# Reshaping a minibinder against a flavin reductase like protein

A lone histidine, carried on a strand, stands out among the tyrosines and small side chains of this site on a flavin reductase like domain-containing protein from Flavobacteriaceae. Facing it is a 75-residue minibinder.

Target sequence: MCITQEQFKEGMQQLAAAVTIIATAHNGQRSGLTATAVCSVSDSPPTLLVCVNKNAFAHDQILAAKRFSVNVLSKRQVEVSNAFAGRYEDPSEKFKTGDWQDNAQGIPVLQGALVQWSCALTQVVEQGSHSVFFGQVEAVAMADDAPLLYGQKSYKTLSAL

Starting binder: SPWRVRAVPEDDPEARAALERIADSVGGDRDALAAALRENNFGVVKVEPDSVIAVLLDPDGFDPQEPPPYRLTRR

Here is the predicted structure of the unmutated complex.
């Protein structure tokens, strides 16, 4: 017996997660998307993964660039999350929201993000509608703020119990 | 509904239907519309005098296409 897509999506809404922007650049074209499907993999070497729908514009751009950034949003960056959640005819429209600067490898990194991970693509695994991109972390920067979370169909932040 | 829903480029009928239901549940108060959207899986991109621009939130990428922004304009 298989669960339905609706049951799966409802269950995933209970898994509140930090909101990130995955960003890359290839041949002078920036692209990115809002994502929560990010997970630590190893600290030796420092490795994370991200899951990206094969139909997202950024998917093939990450493959071509072999590099991407993961930008963990602070609670103050809801507008960046919203801007990167939608499809625009011109993908560069997203980057008008937020303060983006290129890292040493030419990949846009969000200034003021809670955490900025600069990653080299090391492995790709395809699974159904998505690819899992493994990234070895080459650089990190951090800010002191509370995270932006998403769960139960709205944005959240942390509070003490 | 006091609100007309439009997307560019072509939209997802299910997302449009969800927006129409939310818009039907509120009156012509723009701020009430924005608040209802934020509680029902939409991000509010921009609030204008006679319109609200919103995007369906799908950060796990389950929808096969990235959703377009929707403009909800006062009739």
């Amino acid at each position: 017996m298989c669960i339905t897509q609706e049951q799966f999506k409802e269950g995933m809404q209970q898994l509140a997660a930090a909101v990130t922007i995955i960003a890359t650049a290839h041949n002078g074209q920036r692209s990115g998307l809002t994502a929560t499907a990010v997970c630590s993999v190893s600290d030796s070497p420092p490795t994370l993964l991200v899951c990206v729908n094969k139909n997202a514009f950024a998917h093939d751009q990450i493959l071509a660039a072999k590099r991407f950034s993961v930008n963990v949003l602070s609670k103050r960056q809801v507008e960046v999350s919203n801007a990167f959640a939608g499809r625009y005819e011109d993908p560069s429209e997203k980057f008008k929201t937020g303060d983006w600067q290129d890292n040493a490898q030419g990949i846009p990194v969000l200034q003021g993000a809670l955490v900025q991970w600069s990653c080299a693509l090391t492995q790709v695994v395809e699974q159904g509608s998505h690819s899992v991109f493994f990234g070895q972390v080459e650089a990190v920067a951090m800010a002191d703020d509370a995270p932006l979370l998403y769960g139960q169909k709205s944005y959240k932040t942390l509070s003490a119990l | 509904s006091p609100w007309r829903v439009r997307a560019v480029p072509e939209d997802d009928p299910e997302a449009r239907a969800a927006l129409e239901r939310i818009a039907d549940s509120v009156g012509g108060d723009r701020d009430a519309l924005a608040a209802a959207l934020r509680e029902n899986n939409f991000g509010v991109v921009k609030v204008e005098p006679d319109s609200v621009i919103a995007v369906l939130l799908d950060p796990d990428g389950f929808d096969p296409q990235e959703p377009p922004p929707y403009r909800l304009t006062r009739r």

Every structure and change in binding described here is computed, not measured. Names such as H130 always mean target residues, while binder residues go by position. Each design is built on the best design so far and compared with it.

## Design 1

The swaps are R to Q at position 38 and N to R at 40, both grazing K153, and E to L at 66, which packs on A56 and R87 and pairs with K94. Following these swaps, predicted binding is greatly reduced, and no reliable pose emerges. Leucine cannot form a salt bridge, which may contribute.

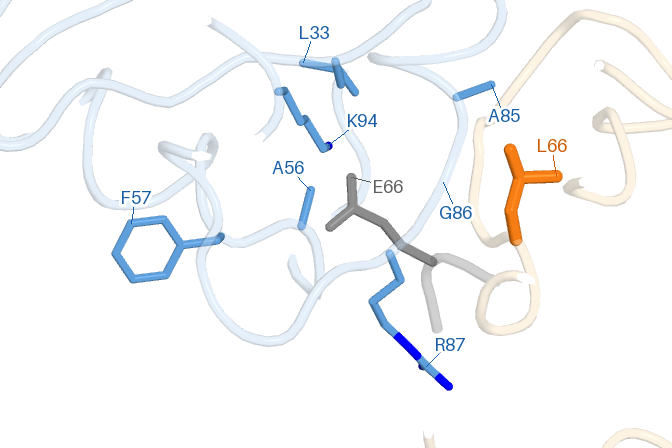
E to L at position 66 near R87 and K94, with old side chains gray, new ones orange and target residues blue. The close-ups each come from a single predicted structure, whose polar contacts are dashed; a bond that most other predictions lack is treated as absent in the text.

## Design 2

Here we have P to I at position 9 and E to A at 39, both marginal contacts, and D to E at 63, which has a backbone hydrogen bond with N53. This variant's predicted affinity falls far below the starting design's. The binder cannot be placed confidently, and such sparse original contacts do not explain why.

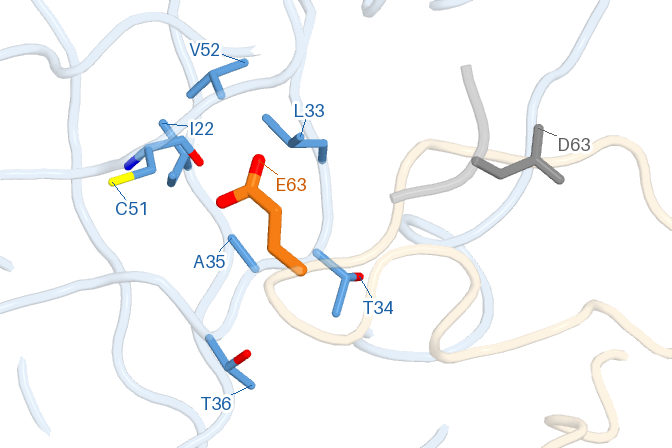
D to E at position 63, overlaid on the earlier pose near L33, T34 and A35.

## Design 3

E to T at position 39 alters a fringe residue, V to L at 44 a backbone link to N82, and P to E at 69 a contact with Y88. With these swaps, the complex is expected to be much less stable. Its geometry is uncertain, though glutamate plausibly suits a tyrosine face less well than proline does.

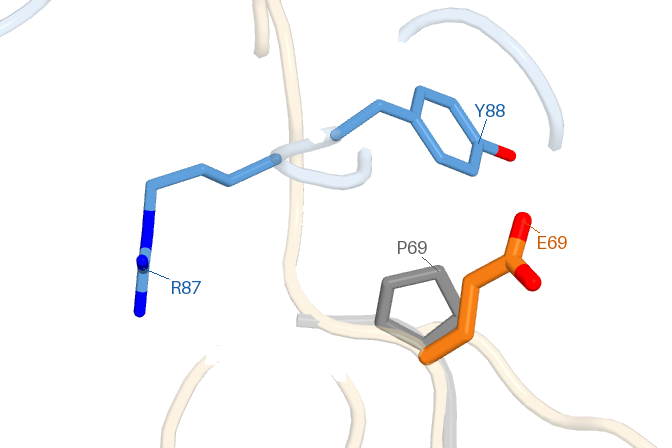
P to E at position 69, overlaid on the earlier pose beside R87 and Y88.

## Design 4

L to Q at position 56, which brushes A85, joins D to L at 60, hydrogen-bonded to T36 and H130, and E to Y at 66, the partner of K94. Due to these swaps, the modelled interaction is badly undermined. No convincing pose remains, perhaps because the carboxylates serving T36 and K94 disappear together.

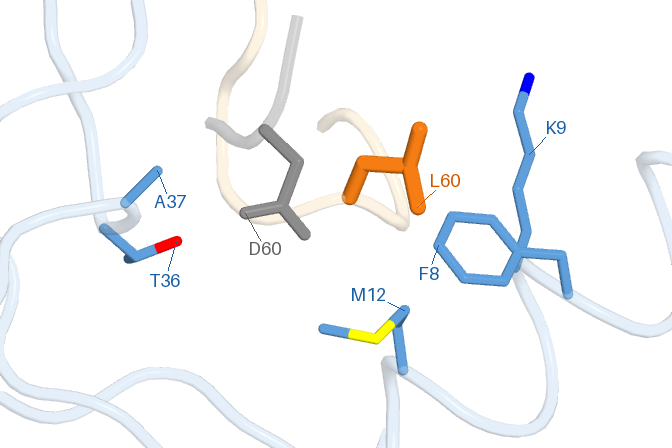
D to L at position 60, with F8, K9 and T36.

## Design 5

L to Y at position 57 changes the residue against Y150 and Y155. With it come G to N at 61, whose backbone bonds to N53 and H130, and P to D at 69, on Y88. Predicted binding is sharply reduced, without a dependable pose. The loop may need glycine's flexibility or these nonpolar contacts.

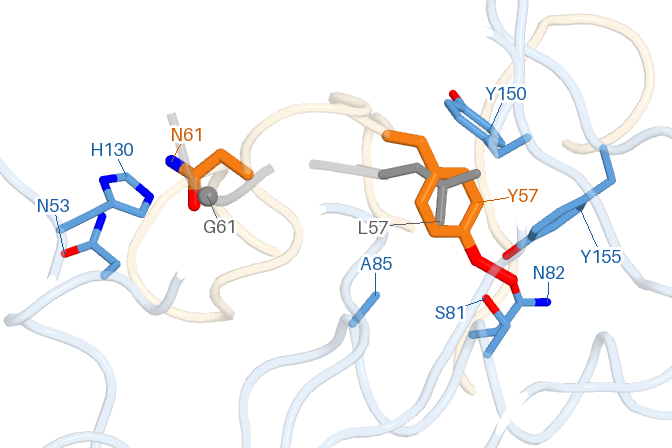
L to Y at position 57 and G to N at 61, with N53, H130, Y150 and Y155.

## Design 6

V to A at position 8, off the interface, accompanies F to I at 62, which lies on F8, K9 and M12, and E to D at 66, paired with K94. Computed affinity decreases. The pose shifts, isoleucine keeps none of the ring's packing, and aspartate loses the salt bridge, probably for lack of reach.

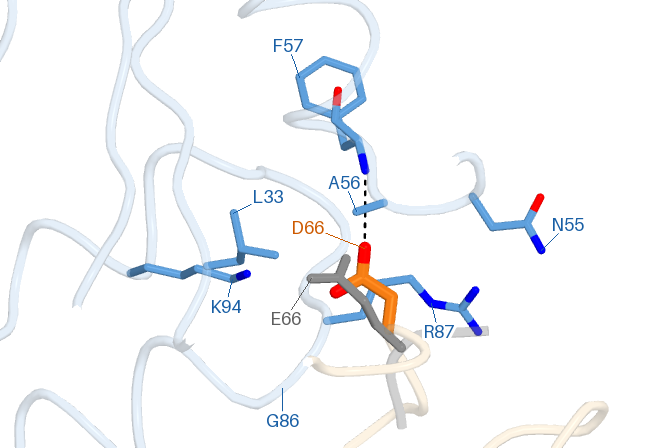
E to D at position 66, with A56, R87 and K94.

## Design 7

E to M at position 10 and P to S at 68 affect residues skimming R87, while P to A at 59 affects one nestled against T34, A35, T36 and Y150. The complex is predicted to be less stable, with no trustworthy pose. Alanine may supply too little surface or rigidity. The starting design remains the best design so far.

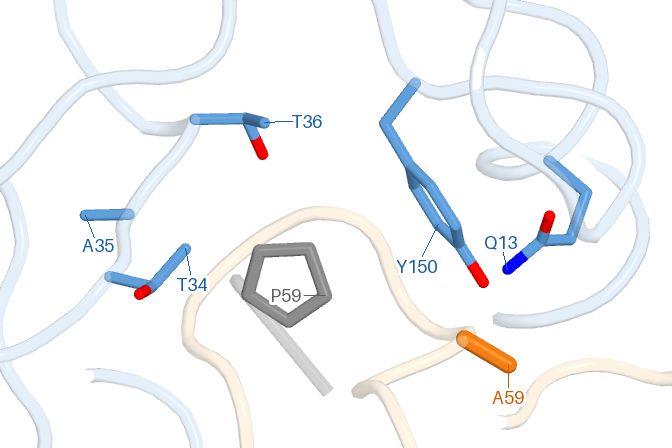
P to A at position 59, overlaid on the earlier pose near T34, T36 and Y150.

## Design 8

Three loop prolines change: P to L at position 9, barely reaching R87 and E89; P to F at 64, backbone-bonded to N55; and P to R at 67, backbone-bonded to R87. The modelled interaction is reinforced, and all three swaps are carried forward.

The pose shifts. Leucine packs on Y88 and E89, the new phenylalanine settles against T34, A85 and Y150 while pairing backbones with T34, and arginine pairs backbones with A85 and R87. The ring at position 62 now reaches H130. Replacing proline frees a backbone NH for hydrogen bonding, which probably helps alongside the added packing, but no swap can be credited alone.

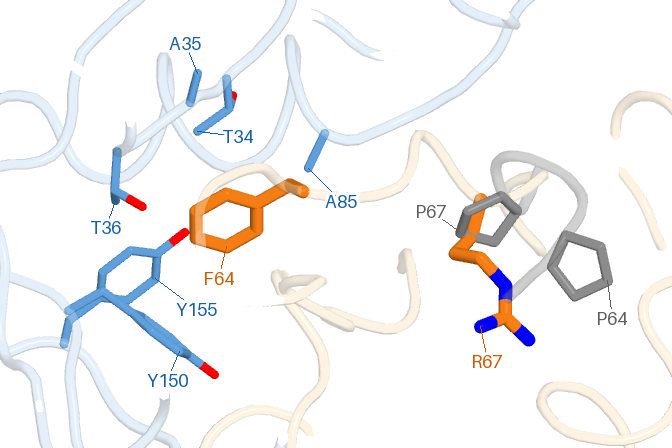
P to F at position 64 and P to R at 67, with the old binder overlaid on the new pose near T34, A85 and Y150.

## Design 9

E to M at position 10 and E to L at 66 replace the salt-bridge partners of R87 and K94, while V to A at 55 trims a residue on A85 and G86. Predicted binding is greatly reduced. Positions 10 and 55 lose steady contact, and 66 keeps only G86. Lost charge pairing and packing probably add up.

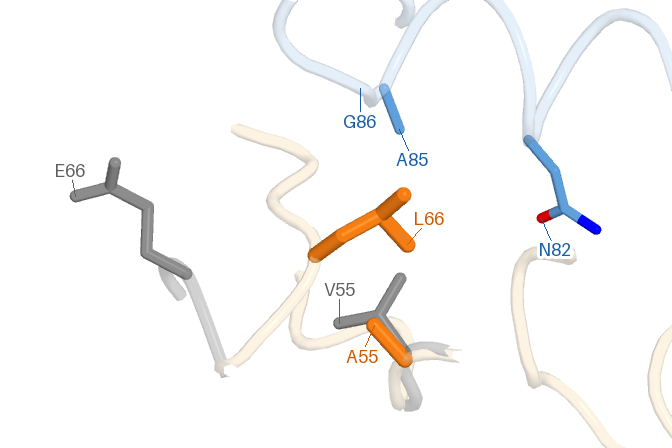
E to L at position 66 and V to A at 55, with the old binder overlaid on the new pose near N82, A85 and G86.

## Design 10

The swaps are E to D at position 10, paired with R87; N to L at 41, grazing K153; and L to K at 57, on Y150 and Y155. Computed affinity drops far below design 8's. Aspartate keeps its salt bridge, but lysine loses Y150 and position 55 slips off A85. A charge may sit poorly against these tyrosines.

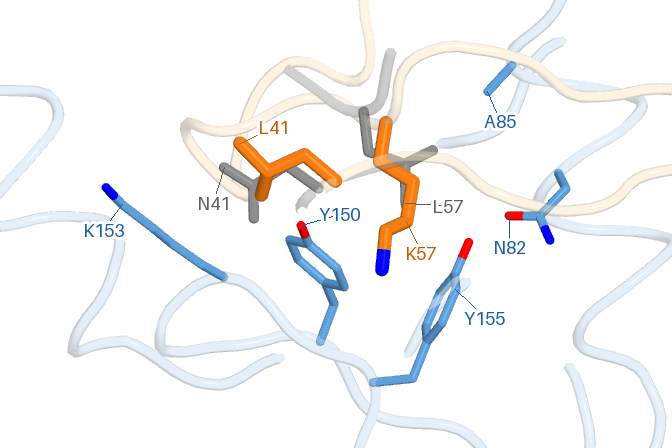
L to K at position 57 and N to L at 41, with Y150, K153 and Y155.

## Design 11

L to M at position 9, on Y88 and E89, comes with F to T at 62, on F8, A37, C51 and H130, and F to Y at 64, on T34, A85 and Y150. The complex is expected to be much less stable. Methionine keeps its contacts. Threonine hydrogen-bonds to H130 but loses F8, and tyrosine loses Y150. Both places seem to prefer a plain nonpolar ring.

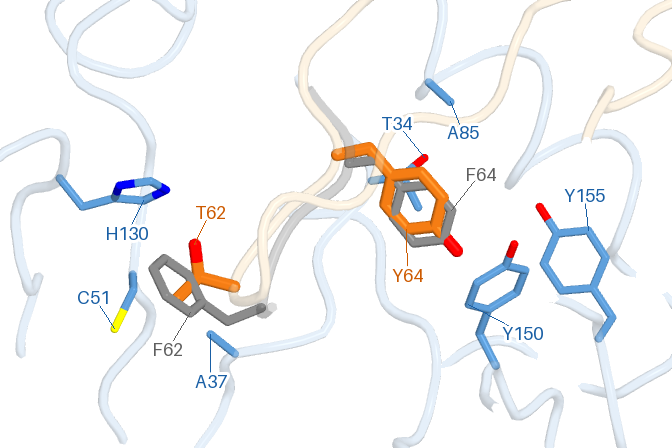
F to Y at position 64 and F to T at 62, with T34, H130 and Y150.

## Design 12

L to E at position 9, against Y88 and E89, joins V to I at 44 and R to N at 67, whose backbones bond to N82 and to A85 and R87, respectively. The predicted interaction is undermined. Those backbone bonds survive, but the new glutamate lies close to E89. Repulsion may outweigh its new hydrogen bond to that residue's backbone.

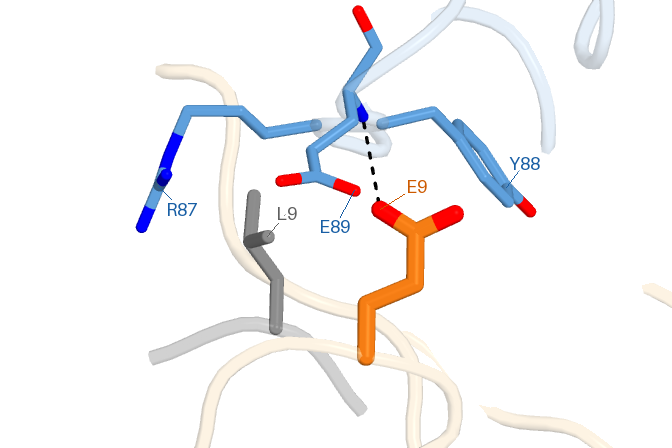
L to E at position 9, with R87, Y88 and E89.

## Design 13

L to E at position 57 and F to V at 64 replace residues packed on Y150, while D to E at 60 lengthens one skirting K9. Predicted binding is sharply reduced. Position 57 hydrogen-bonds to Y150 but loses Y155, and 60 packs on K9. Valine gives up the ring's packing and the T34 backbone pairing, likely a heavy cost.

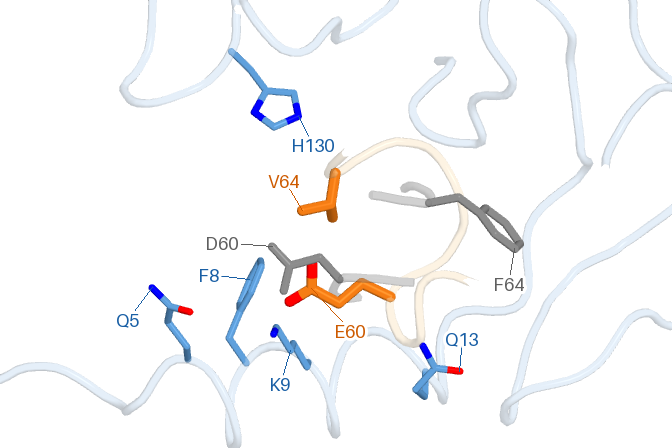
F to V at position 64 and D to E at 60, with the old binder overlaid on the new pose near F8, K9 and H130.

## Design 14

Next come L to I at position 9, on Y88 and E89; L to G at 57, on Y150 and Y155; and D to N at 60, lightly touching K9 and H130. Computed affinity decreases steeply, and the pose is unresolved. Glycine offers the tyrosines no side chain and may loosen the loop.

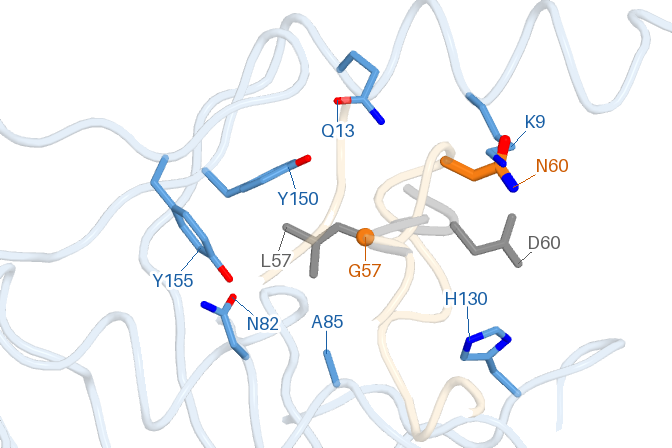
D to N at position 60 and L to G at 57, overlaid on the earlier pose near K9, Y150 and Y155.

## Design 15

N to T at position 41, near K153, accompanies V to K at 45, on N82 and A83, and L to Q at 57, on Y150 and Y155. The complex is predicted to be far less stable, with no credible placement. Making both nonpolar contacts polar is a plausible cause.

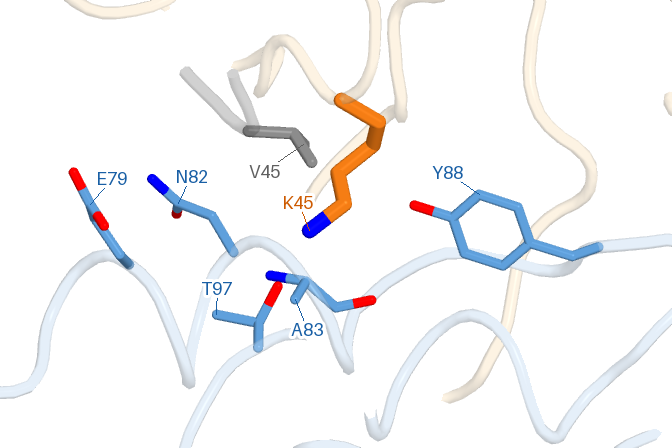
V to K at position 45, with E79, N82 and A83.

## Design 16

The swaps are P to E at position 13 in a helix, P to D at 49 in a loop, and L to P at 56 in a strand, none steadily touching the target. The modelled interaction is reinforced relative to design 8, and all three are kept.

The new residues make no steady contact either. However, the ring at 64 gains Y155 and position 66 pairs backbones with A85, while 63 loses a hydrogen bond to H130. The effect appears indirect, perhaps through the way the fold presents its binding loop.

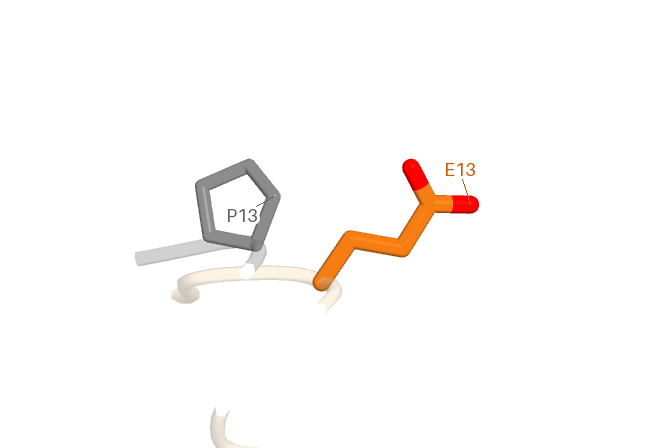
P to E at position 13, with no target residue close enough to draw.

## Design 17

N to L at position 41, grazing K153, joins F to L at 62, against F8, A37, C51 and H130, and E to R at 66, paired with K94. Predicted binding is greatly reduced. Position 41 packs on K153, but 62 trades all its contacts for M12, and arginine loses the salt bridge. Leucine apparently cannot stand in for the ring, and the reversed charge probably hurts too.

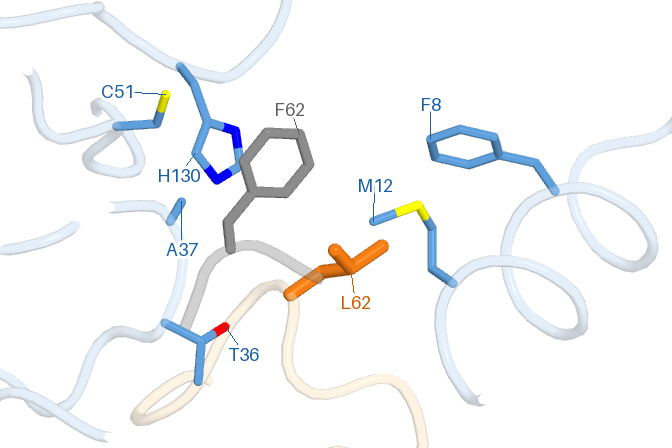
F to L at position 62, with F8, M12, C51 and H130.

## Design 18

L to I at position 9 and P to L at 69 change residues on Y88, while F to L at 64 changes the ring against T34, A85, Y150 and Y155. Computed affinity falls below design 16's. Position 69 adds G86, but 9 loses R87. Leucine at 64 reaches V19 and T36 while surrendering A85, Y155 and the T34 backbone pairing, suggesting that shape matters as well as hydrophobicity.

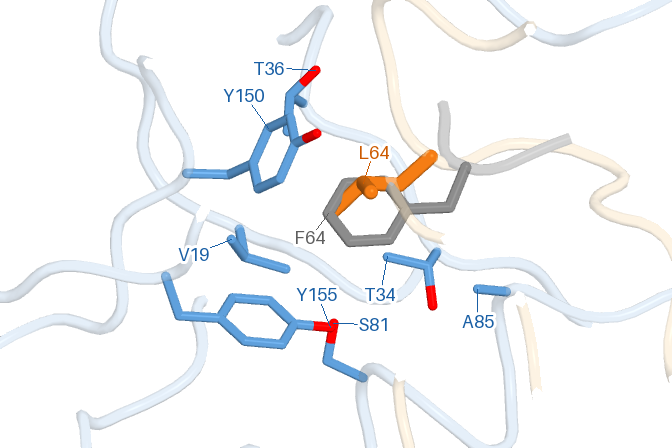
F to L at position 64, with V19, T34, Y150 and Y155.

## Design 19

L to F at position 9 and P to E at 69, both on Y88, come with V to Q at 44, backbone-bonded to N82. The complex is expected to be much less stable. Glutamine hydrogen-bonds to Y88, but position 9 loses R87, 45 leaves N82 and A83, and 55 leaves A85. The strands seem to be unseated.

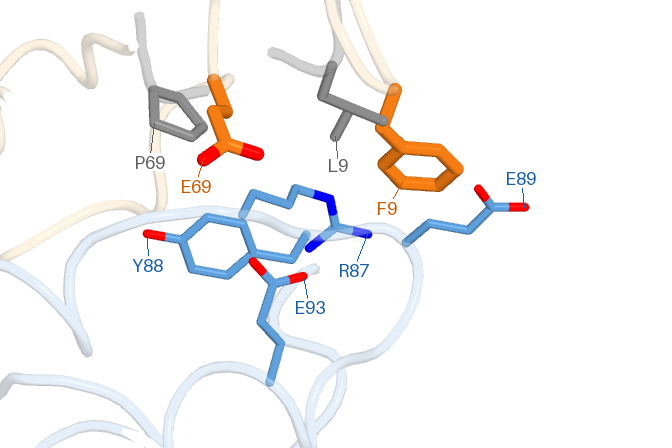
L to F at position 9 and P to E at 69, with R87, Y88 and E89.

## What this target wants

Design 16, which also carries the swaps of design 8, is best overall. It has a confidently modelled interface and is predicted to bind far better than the starting design.

Final binder: SPWRVRAVLEDDEEARAALERIADSVGGDRDALAAALRENNFGVVKVEDDSVIAVPLDPDGFDFQERPPYRLTRR

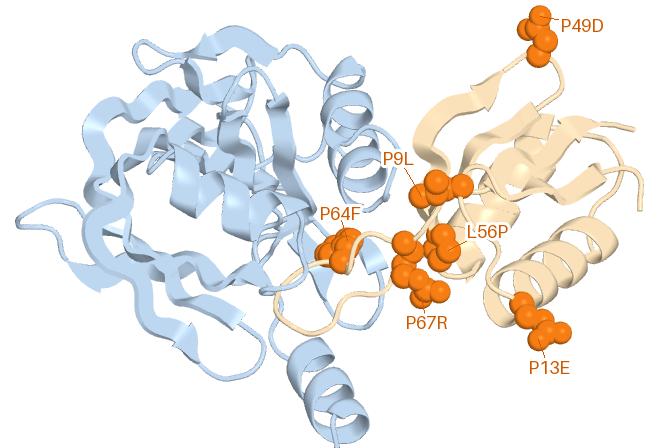
The final complex, with the target pale blue, the binder pale orange and side chains that differ from the start as orange spheres.

Since swaps always come in groups, individual preferences are inferences. The predictions favor phenylalanine at position 62, against F8, A37, C51 and H130, and at 64, against T34, A85, Y150 and Y155. They favor backbone pairing from these positions and from 66 and 67, along with glutamates at 66 for K94 and at 10 for R87.

Around that core, they favor nonpolar packing: leucine at 9 and 57, valine at 45 and 55, and proline at 59 and 69. They argue against replacing either phenylalanine, putting polar residues at 57, placing an acid beside E89, or shortening, neutralizing or reversing the glutamate at 66.